# Designing an antibody Fv against ribosomal protein uL23

The target is large ribosomal subunit protein uL23 from Thermus thermophilus: MKTAYDVILAPVLSEKAYAGFAEGKYTFWVHPKATKTEIKNAVETAFKVKVVKVNTLHVRGKKKRLGRYLGKRPDRKKAIVQVAPGQKIEALEGLI

The starting antibody Fv is: VH: QVQLVQSGAEVKKPGSSVKVSCKASGYRLIVYRLHWVRQAPGQGLEWMGEIFLLLGATDYNQRFKGRVTITADESTSTAYMELSSLRSEDTAVYYCARLVEYYDPEDSIWGQGTLVTVSS VL: DIVMTQTPLSLSVTPGQPASISCRSSQSLDPNSFNNNLHWYLQKPGQSPQLLIYEVSNRASGVPDRFSGSGSGTDFTLKISRVEAEDVGVYYCMQSLQSPWTFGQGTKLEIK

This is the structural model for those sequences.
């Protein structure tokens, strides 16, 4: 059983993620082992919103440092969370 | 560019408190966990705790339980660490830092450090 | 608390020679098959620490490829294939598996 503190690692700060705010969509980096149910519960608890949908994606670790294969970040997990109509996560809205 | 700039050195008496500030620029404080780490003279690094403003959550090393309070103010882009009931053993350089980040570890950055001297 | 034990605590190395630093944890750092909870920092003289290796084996930005990390479970190693003068400082391993986050005691690297 994971708390919101263990499940939600950071917001995703891409332009695509920001565009989703208008549709009530918020994107997070989440613990790789977090289930959709754990993510829903974490977001609802942390932000006091109703989550109607969670989509998760696997993000392949990027190679860095440019030479051959100098190093690679571990694979990551994103979640796109849809909140109920009329709701918003104000902490994230203030970023734009 | 991302920067963490800390308040200046302090000299304190035993039993008093100190509050060290850490001003972030080049990123939004709410976005990343911010950690506090100290280093006594000639000694290693000791994690004190962290704040994750997005969730309104703090986590403290229990070794400091009851003496450490970590806060932050997004509107001023400034985080604070307050250590109370100071002892001579609390003499150290105190750092604020973004340590390793699970999703983008390359953005690790440390403040310049704040020397706190506790002397009787 | 997870205790992190580094060996050796001090190294004196001739330039161009290899160096190796061991870090052992009091419990496994990959209980869920994610080997991503062990990191290395370098504190150069008079500076704040800086990230060197993250998640066991990944070099941070700007870190030369003579640095490499490896390990799993409780045993981890930092290697420098050819030590240079700019590599002097104190090397720390750190675990991020569970609170409190903990560092090794540090390994001071000096040039002979």
């Amino acid at each position: 059983m994971k708390t919101a503190y263990d499940v939600i690692l950071a917001p995703v700060l891409s332009e695509k993620a920001y565009a989703g705010f208008a549709e009530g969509k918020y994107t997070f980096w989440v613990h790789p082992k977090a289930t959709k149910t754990e993510i829903k519960n974490a977001v609802e608890t942390a932000f006091k919103v109703k989550v109607v949908k969670v989509n998760t994606l696997h993000v392949r670790g990027k190679k860095k440092r440019l030479g051959r294969y100098l190093g690679k970040r571990p694979d990551r997990k994103k979640a796109i969370v849809q909140v109920a109509p009329g709701q918003k996560i104000e902490a994230l809205e203030g970023l734009i | 560019q991302v920067q963490l700039v800390q308040s200046g050195a302090e000299v304190k008496k035993p039993g008093s408190s100190v509050k060290v500030s850490c001003k972030a620029s080049g990123y939004r404080l709410i976005v990343y966990r911010l950690h506090w780490v100290r280093q006594a003279p000639g000694q290693g690094l000791e994690w004190m705790g962290e704040i994750f403003l997005l969730l309104g959550a703090t986590d403290y090393n229990q070794r400091f339980k009851g003496r450490v309070t970590i806060t932050a103010d997004e509107s001023t882009s400034t985080a604070y660490m307050e250590l109370s009931s100071l002892r001579s053993e609390d003499t150290a350089v105190y750092y604020c830092a973004r340590l390793v980040e699970y999703y983008d570890p390359e953005d690790s950055i440390w403040g310049q450090g704040t020397l706190v001297t506790v002397s009787s | 608390d997870i205790v992190m034990t580094q060996t050796p605590l001090s190294l004196s190395v001739t330039p161009g020679q290899p160096a190796s630093i061991s870090c052992r944890s009091s419990q496994s750092l990959d209980p869920n098959s994610f080997n991503n909870n062990l990191h290395w920092y370098l504190q150069k003289p008079g500076q704040s620490p800086q990230l060197l290796i993250y998640e066991v084996s990944n070099r941070a930005s700007g870190v030369p490829d003579r640095f490499s990390g490896s390990g799993s479970g409780t045993d981890f190693t930092l290697k420098i294939s050819r030590v240079e003068a700019e590599d002097v400082g104190v090397y720390y391993c750190m675990q991020s598996l569970q609170s409190p986050w903990t560092f090794g005691q540090g390994t001071k690297l000096e040039i002979k």

Numbering runs sequentially along each chain. Antibody residues are marked HC (heavy chain) or LC (light chain), and unmarked residues belong to the target.

Initially, CDR-H1 meets Ala91 and Leu95 near the target's C terminus and joins CDR-H2 along the stretch from Tyr5 to Pro11. CDR-H2 also reaches Phe47. CDR-H3 and the light chain cover Trp29, Pro32 and Pro74, among the basic Lys33, Arg73 and Arg76. All structures and binding effects here are computed, and only experiments could confirm them.

## The C-terminal helix and N-terminal stretch

HC Ile30 rests on Ala91 and Leu95, LC Asn32 grazes Lys33, LC Phe34 touches Pro32, and HC Asp107 has no lasting contact. What follows from changing HC isoleucine 30 to lysine, HC aspartate 107 to isoleucine, LC asparagine 32 to aspartate and LC phenylalanine 34 to aspartate?

The result is a predicted gain, and this mutant becomes the working design. HC Lys30 keeps both contacts and adds a hydrogen bond to the Ala91 backbone. LC Asp32 settles against Lys33, while LC Asp34 leaves Pro32. The new bond and the acidic groups near a lysine may both help, though neither is tested alone.

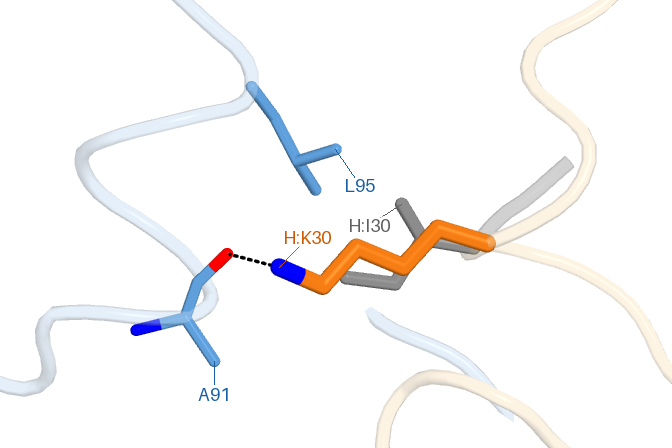
HC isoleucine 30 (gray) to lysine (orange), with the target's Ala91 and Leu95 in blue. These views use one predicted model apiece and draw its polar contacts as dashes; a bond that most other predictions lack is treated as absent in the text.

HC Arg33 hydrogen-bonds to the Tyr5 and Ile8 backbone, HC Ala57 touches Tyr5, HC Asp104 skims Arg73, and LC Asn36 meets Pro74. How does the design fare with HC arginine 33 to isoleucine, HC alanine 57 to valine, HC aspartate 104 to tryptophan and LC asparagine 36 to glutamate?

Predicted binding is far weaker. HC Ile33 and LC Glu36 lose touch with the target, although HC Val57 adds a backbone bond to Tyr5 and HC Trp104 reaches Ala10. An isoleucine side chain cannot donate hydrogen bonds, making the lost arginine a likely cause.

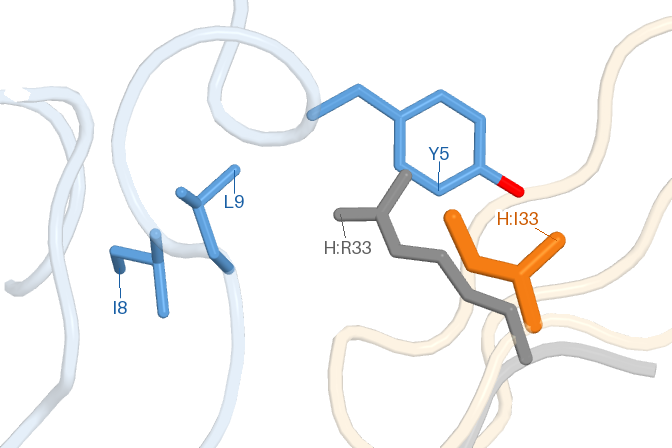
HC arginine 33 to isoleucine, with Tyr5, Ile8 and Leu9.

HC Leu54 nestles among Pro11, Phe47, Ala91 and Leu92. HC Tyr102 contacts Leu9, Pro32, Asp75 and Arg76, while HC Arg33 and LC Asp32 sit as before. What about HC arginine 33 to asparagine, HC leucine 54 to phenylalanine, HC tyrosine 102 to valine and LC aspartate 32 to tyrosine?

The calculation strongly disfavors this mutant and finds no reliable placement for it, so new contacts cannot be read. Asparagine may be too short to replace arginine's bonds, and phenylalanine may crowd the leucine's pocket.

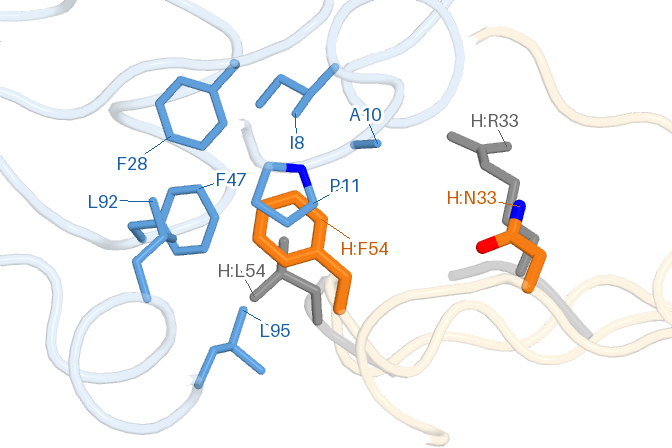
HC leucine 54 to phenylalanine and HC arginine 33 to asparagine, with target residues including Ile8, Pro11, Phe47 and Leu92.

HC Arg28 bonds to Leu95, and HC Leu55 lies against Tyr5, Ile8 and Phe47. HC Tyr103 covers Leu9, Ala10 and Trp29, and LC Arg59 touches Tyr69. What comes of HC arginine 28 to tryptophan, HC leucine 55 to aspartate, HC tyrosine 103 to methionine and LC arginine 59 to methionine?

By the model, this mutant is much less likely to bind, and its position on the target is again uncertain. Placing aspartate's charge in a hydrophobic patch is a plausible cause, but the other substitutions may contribute.

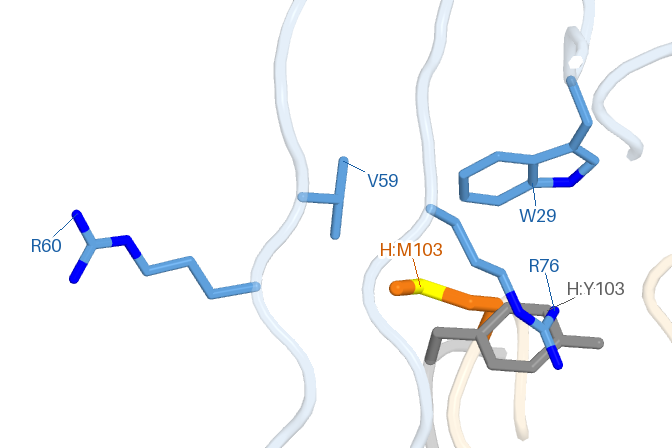
HC tyrosine 103 to methionine, with the earlier binder overlaid on the new pose, near Trp29, Val59, Arg60 and Arg76.

HC Ala57 touches Tyr5, which HC Thr58 only brushes, and HC Tyr103 still covers the Trp29 patch. What is the effect of HC alanine 57 to methionine, HC threonine 58 to leucine and HC tyrosine 103 to isoleucine?

Predicted binding is about the same, so the working design stays. The antibody shifts, with HC Met57 on Tyr5, HC Leu58 free and HC Ile103 touching only Trp29. New contacts from HC Leu55 to Ala46 and HC Glu101 to Arg76 may offset those lost.

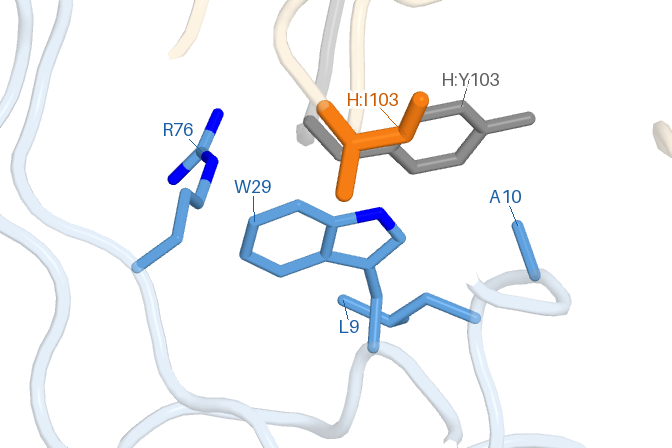
HC tyrosine 103 to isoleucine, with Leu9, Ala10, Trp29 and Arg76.

HC Lys30 bonds to Ala91, HC Pro105 leans on Arg73, LC Asp32 meets Lys33, and LC Trp101 has no stable target partner. What happens with HC lysine 30 to isoleucine, HC proline 105 to glycine, LC aspartate 32 to asparagine and LC tryptophan 101 to tyrosine?

There is a slight predicted loss. HC Ile30 retains only Leu95, LC Asn32 hardly reaches Lys33, and neither HC Gly105 nor LC Tyr101 engages the target. This fits a modest benefit from the earlier lysine and aspartate, although the other two substitutions cloud the comparison.

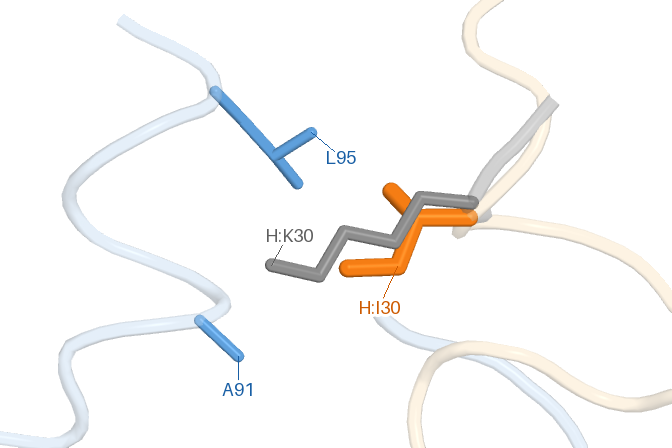
HC lysine 30 to isoleucine, with Ala91 and Leu95.

## Around Pro11, Pro32 and Arg73

HC Arg28 holds Leu95, HC Tyr102 spans Leu9, Pro32 and Arg76, HC Pro105 meets Arg73, and LC Ser57 is unengaged. Where do HC arginine 28 to leucine, HC tyrosine 102 to valine, HC proline 105 to glutamine and LC serine 57 to tryptophan lead?

The mutant is roughly level by the score and is not kept. HC Leu28 touches Leu95 without the hydrogen bond, while HC Val102 and HC Gln105 make only glancing contact. LC Trp57 now lies on Leu66 and Gly71, which may compensate.

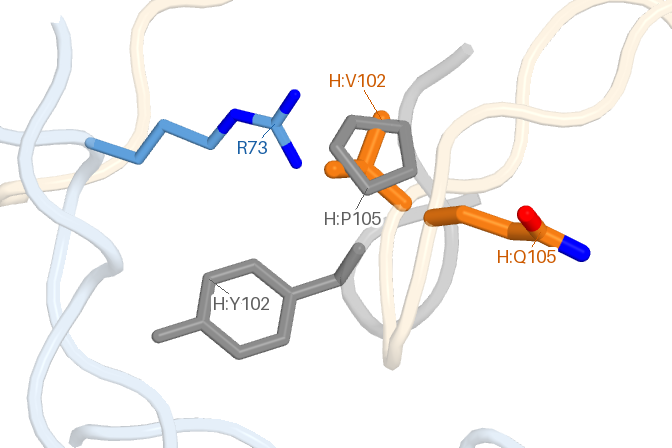
HC tyrosine 102 to valine and HC proline 105 to glutamine near Arg73, with the earlier binder overlaid on the new pose.

HC Val31 touches Pro11, Leu13 and Leu95, whereas LC Asn35 and LC Ser96 make no regular contact. How does the model treat HC valine 31 to alanine, LC asparagine 35 to leucine and LC serine 96 to asparagine?

Predicted binding is stronger, and all three enter the working design. HC Ala31 keeps only Pro11, LC Leu35 gains Pro32, and LC Asn96 stays free. HC Arg28 and HC Arg33 add bonds to the backbone of Gly94 and Leu9, respectively. Leucine suits proline's nonpolar ring, and the smaller alanine may let the neighboring arginines settle.

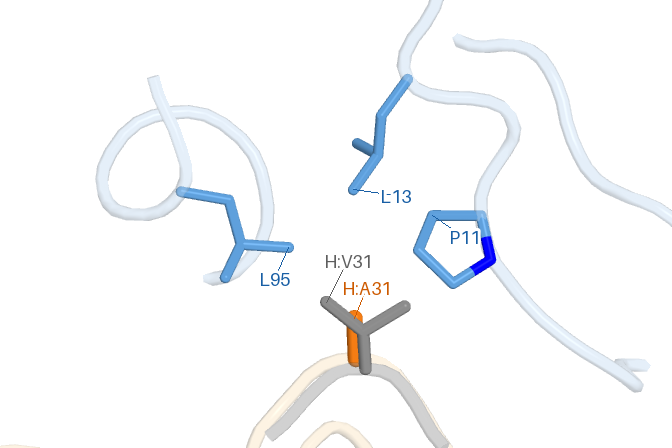
HC valine 31 to alanine, with Pro11, Leu13 and Leu95.

HC Arg28 now bonds to Gly94 and Leu95, with HC Pro105 on Arg73, LC Asp32 on Lys33 and LC Ser57 free. What results from HC arginine 28 to histidine, HC proline 105 to tyrosine, LC aspartate 32 to tryptophan and LC serine 57 to valine?

This mutant is inferior by the score, even though HC Tyr105 touches Pro74, LC Trp32 touches Lys33 and LC Val57 reaches Tyr69. HC His28 bonds only to Leu95, and HC Lys30 loses its Ala91 bond. Since leucine at HC 28 is tolerated in another combination, the lysine's lost bond or the missing charge near Lys33 may matter more.

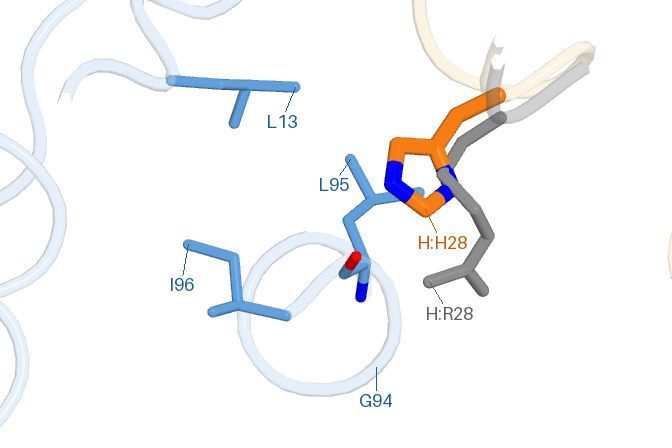
HC arginine 28 to histidine, with Leu13, Gly94, Leu95 and Ile96.

## The rim of the interface

HC Gly56, LC Val56 and LC Trp101 all lack persistent target contacts. What do HC glycine 56 to aspartate, LC valine 56 to isoleucine and LC tryptophan 101 to tyrosine do?

They probably bring a predicted loss. None of the new residues engages the target, so any effect seems indirect. HC Lys30 and HC Arg33 lose bonds to Ala91 and Ile8, while HC Tyr102 gains bonds to Arg76 and Lys77.

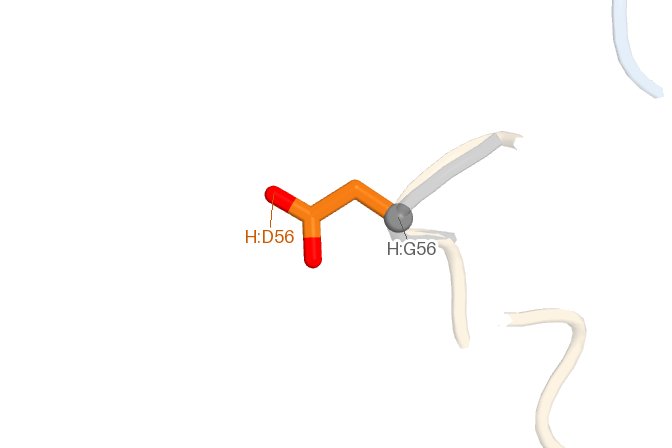
HC glycine 56 to aspartate, with no target residue near enough to draw.

LC Ser33 is likewise out of contact. What if LC serine 33 to lysine accompanies HC glycine 56 to aspartate and LC tryptophan 101 to tyrosine?

This mutant, too, is probably disfavored by the calculation. All three residues remain off the target. HC Asp104 gains a salt bridge to Arg73 and HC Tyr103 leaves Leu9, but the contacts offer no clear explanation.

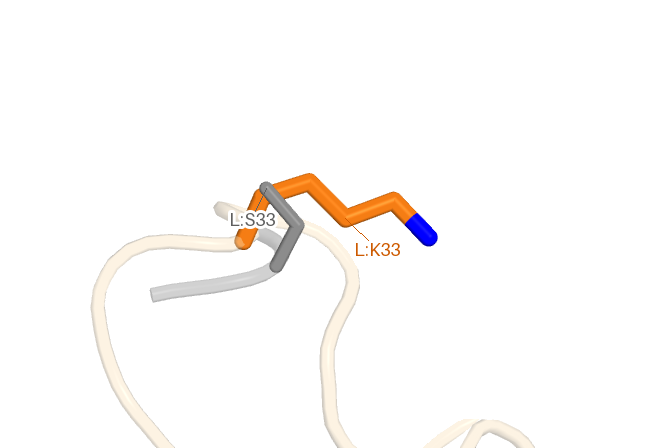
LC serine 33 to lysine, with no target residue close enough to show.

HC Lys30 bonds to Ala91, LC Asp34 now forms a salt bridge with Lys33, and LC Leu35 covers Pro32. How do HC lysine 30 to arginine, LC aspartate 34 to tyrosine and LC leucine 35 to tyrosine compare?

Predicted binding hardly changes, and the working design stands. HC Arg30 preserves the lysine's contacts. Both tyrosines touch Pro32, LC Tyr35 bonds to His31, and LC Asp32 takes over the salt bridge, suggesting an even exchange.

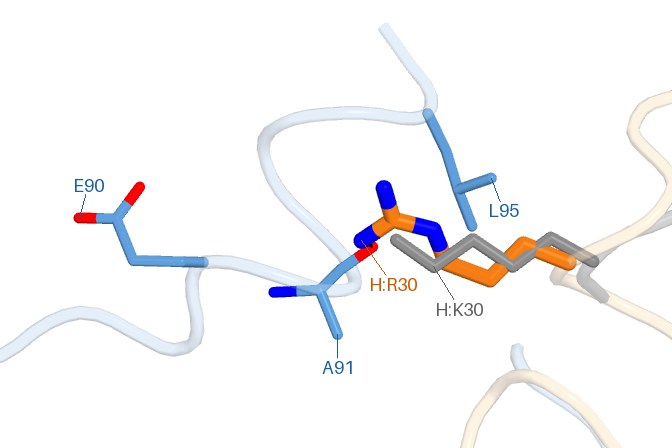
HC lysine 30 to arginine, with Glu90, Ala91 and Leu95.

What is predicted for HC glycine 56 to aspartate, HC isoleucine 107 to threonine, LC serine 33 to lysine and LC valine 56 to isoleucine, all at positions without lasting contacts?

The calculation shows no real preference, and nothing is carried forward. The new residues also stay clear of the target. The two related mutants with probable losses both contain LC Tyr101, which this one lacks, casting some suspicion on that tyrosine.

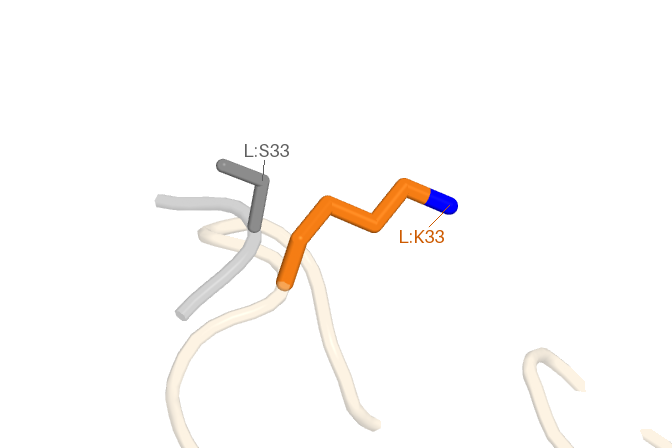
LC serine 33 to lysine, with no target residue within drawing range.

HC Tyr32 rests on Ala10, while LC Asn96 and LC Trp101 lack target partners. What follows from HC tyrosine 32 to histidine, LC asparagine 96 to serine and LC tryptophan 101 to leucine?

By the model, binding is about equally likely, and the working design is retained. HC His32 just grazes Ala10, and both LC residues remain free. Apparently LC Asn96 contributes little, and LC 101 does not strictly require tryptophan.

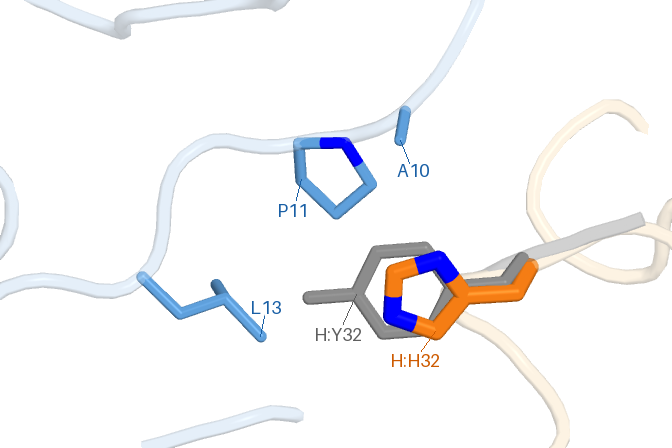
HC tyrosine 32 to histidine, with Ala10, Pro11 and Leu13.

## The Tyr5 and Pro74 surfaces

HC Tyr32 meets Ala10, HC Leu55 contacts Tyr5, Ile8 and Phe47, and HC Ala57 touches Tyr5. What about HC tyrosine 32 to isoleucine, HC leucine 55 to isoleucine and HC alanine 57 to tyrosine?

The mutant roughly ties by the score and is set aside. HC Ile32 leaves Ala10, HC Ile55 adds Ala46 to the leucine's contacts, and HC Tyr57 lies on Tyr5, which HC Glu50 releases. Unlike aspartate, isoleucine keeps HC 55 hydrophobic, which probably explains its tolerance.

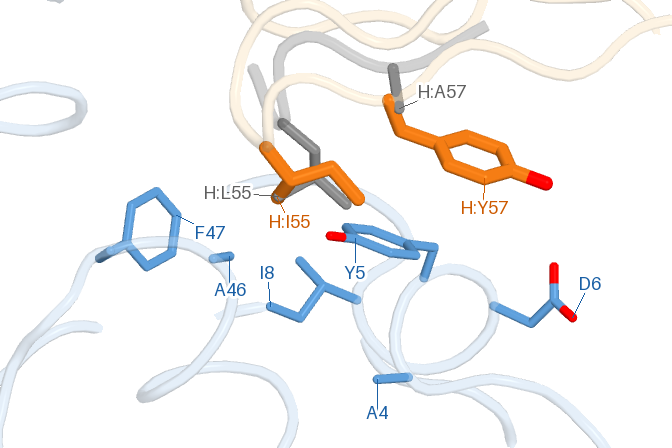
HC leucine 55 to isoleucine and HC alanine 57 to tyrosine, with target residues including Tyr5, Ile8, Ala46 and Phe47.

LC Asn36 now only brushes Pro74, and HC Val100 and LC Val56 have no firm target contact. What comes of HC valine 100 to proline, LC asparagine 36 to leucine and LC valine 56 to isoleucine?

A slight predicted gain makes this the working design. LC Leu36 sits against Pro74, while the other two remain off the target. That nonpolar pairing is the simplest explanation, although proline might also stiffen CDR-H3.

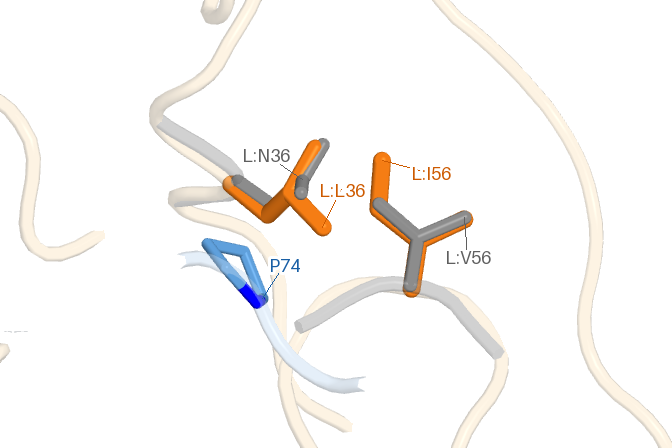
LC asparagine 36 to leucine and LC valine 56 to isoleucine, with Pro74.

## The whole interface

This last working design is the best overall, with far stronger predicted binding than the start. It carries HC Lys30, Ala31, Pro100 and Ile107, together with LC Asp32, Asp34, Leu35, Leu36, Ile56 and Asn96.

Its sequence is: VH: QVQLVQSGAEVKKPGSSVKVSCKASGYRLKAYRLHWVRQAPGQGLEWMGEIFLLLGATDYNQRFKGRVTITADESTSTAYMELSSLRSEDTAVYYCARLPEYYDPEISIWGQGTLVTVSS VL: DIVMTQTPLSLSVTPGQPASISCRSSQSLDPDSDLLNLHWYLQKPGQSPQLLIYEISNRASGVPDRFSGSGSGTDFTLKISRVEAEDVGVYYCMQNLQSPWTFGQGTKLEIK

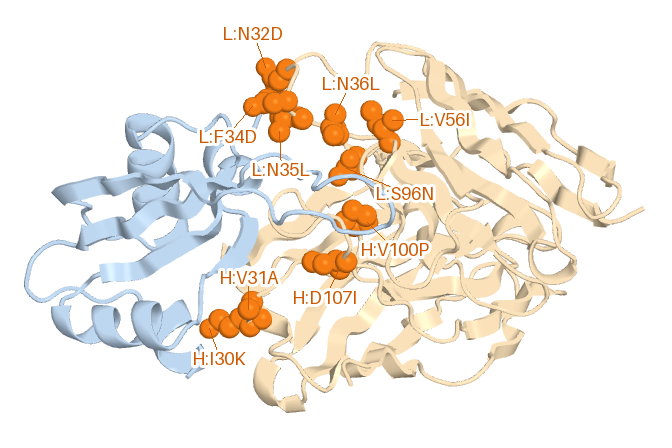
The final complex, with the target pale blue, the binder pale orange and side chains that differ from the start as orange spheres.

The predictions favor long hydrogen-bond donors facing the target's backbone: arginine at HC 33 for Tyr5, Ile8 and Leu9, and lysine or arginine at HC 30 for Ala91. Alanine suffices at HC 31. Around Phe47 they favor aliphatic side chains, with leucine at HC 54 and leucine or isoleucine at HC 55. On the light chain they favor nonpolar surface at LC 35 and LC 36 for Pro32 and Pro74, with an aspartate near Lys33. HC Arg28, HC Tyr102 and HC Tyr103 add contacts but appear replaceable when others compensate.

Because the substitutions come in groups, the cautions are inferences. The predictions argue against shortening HC Arg33, enlarging HC Leu54, putting a charge at HC 55 and, more tentatively, placing tyrosine at LC 101.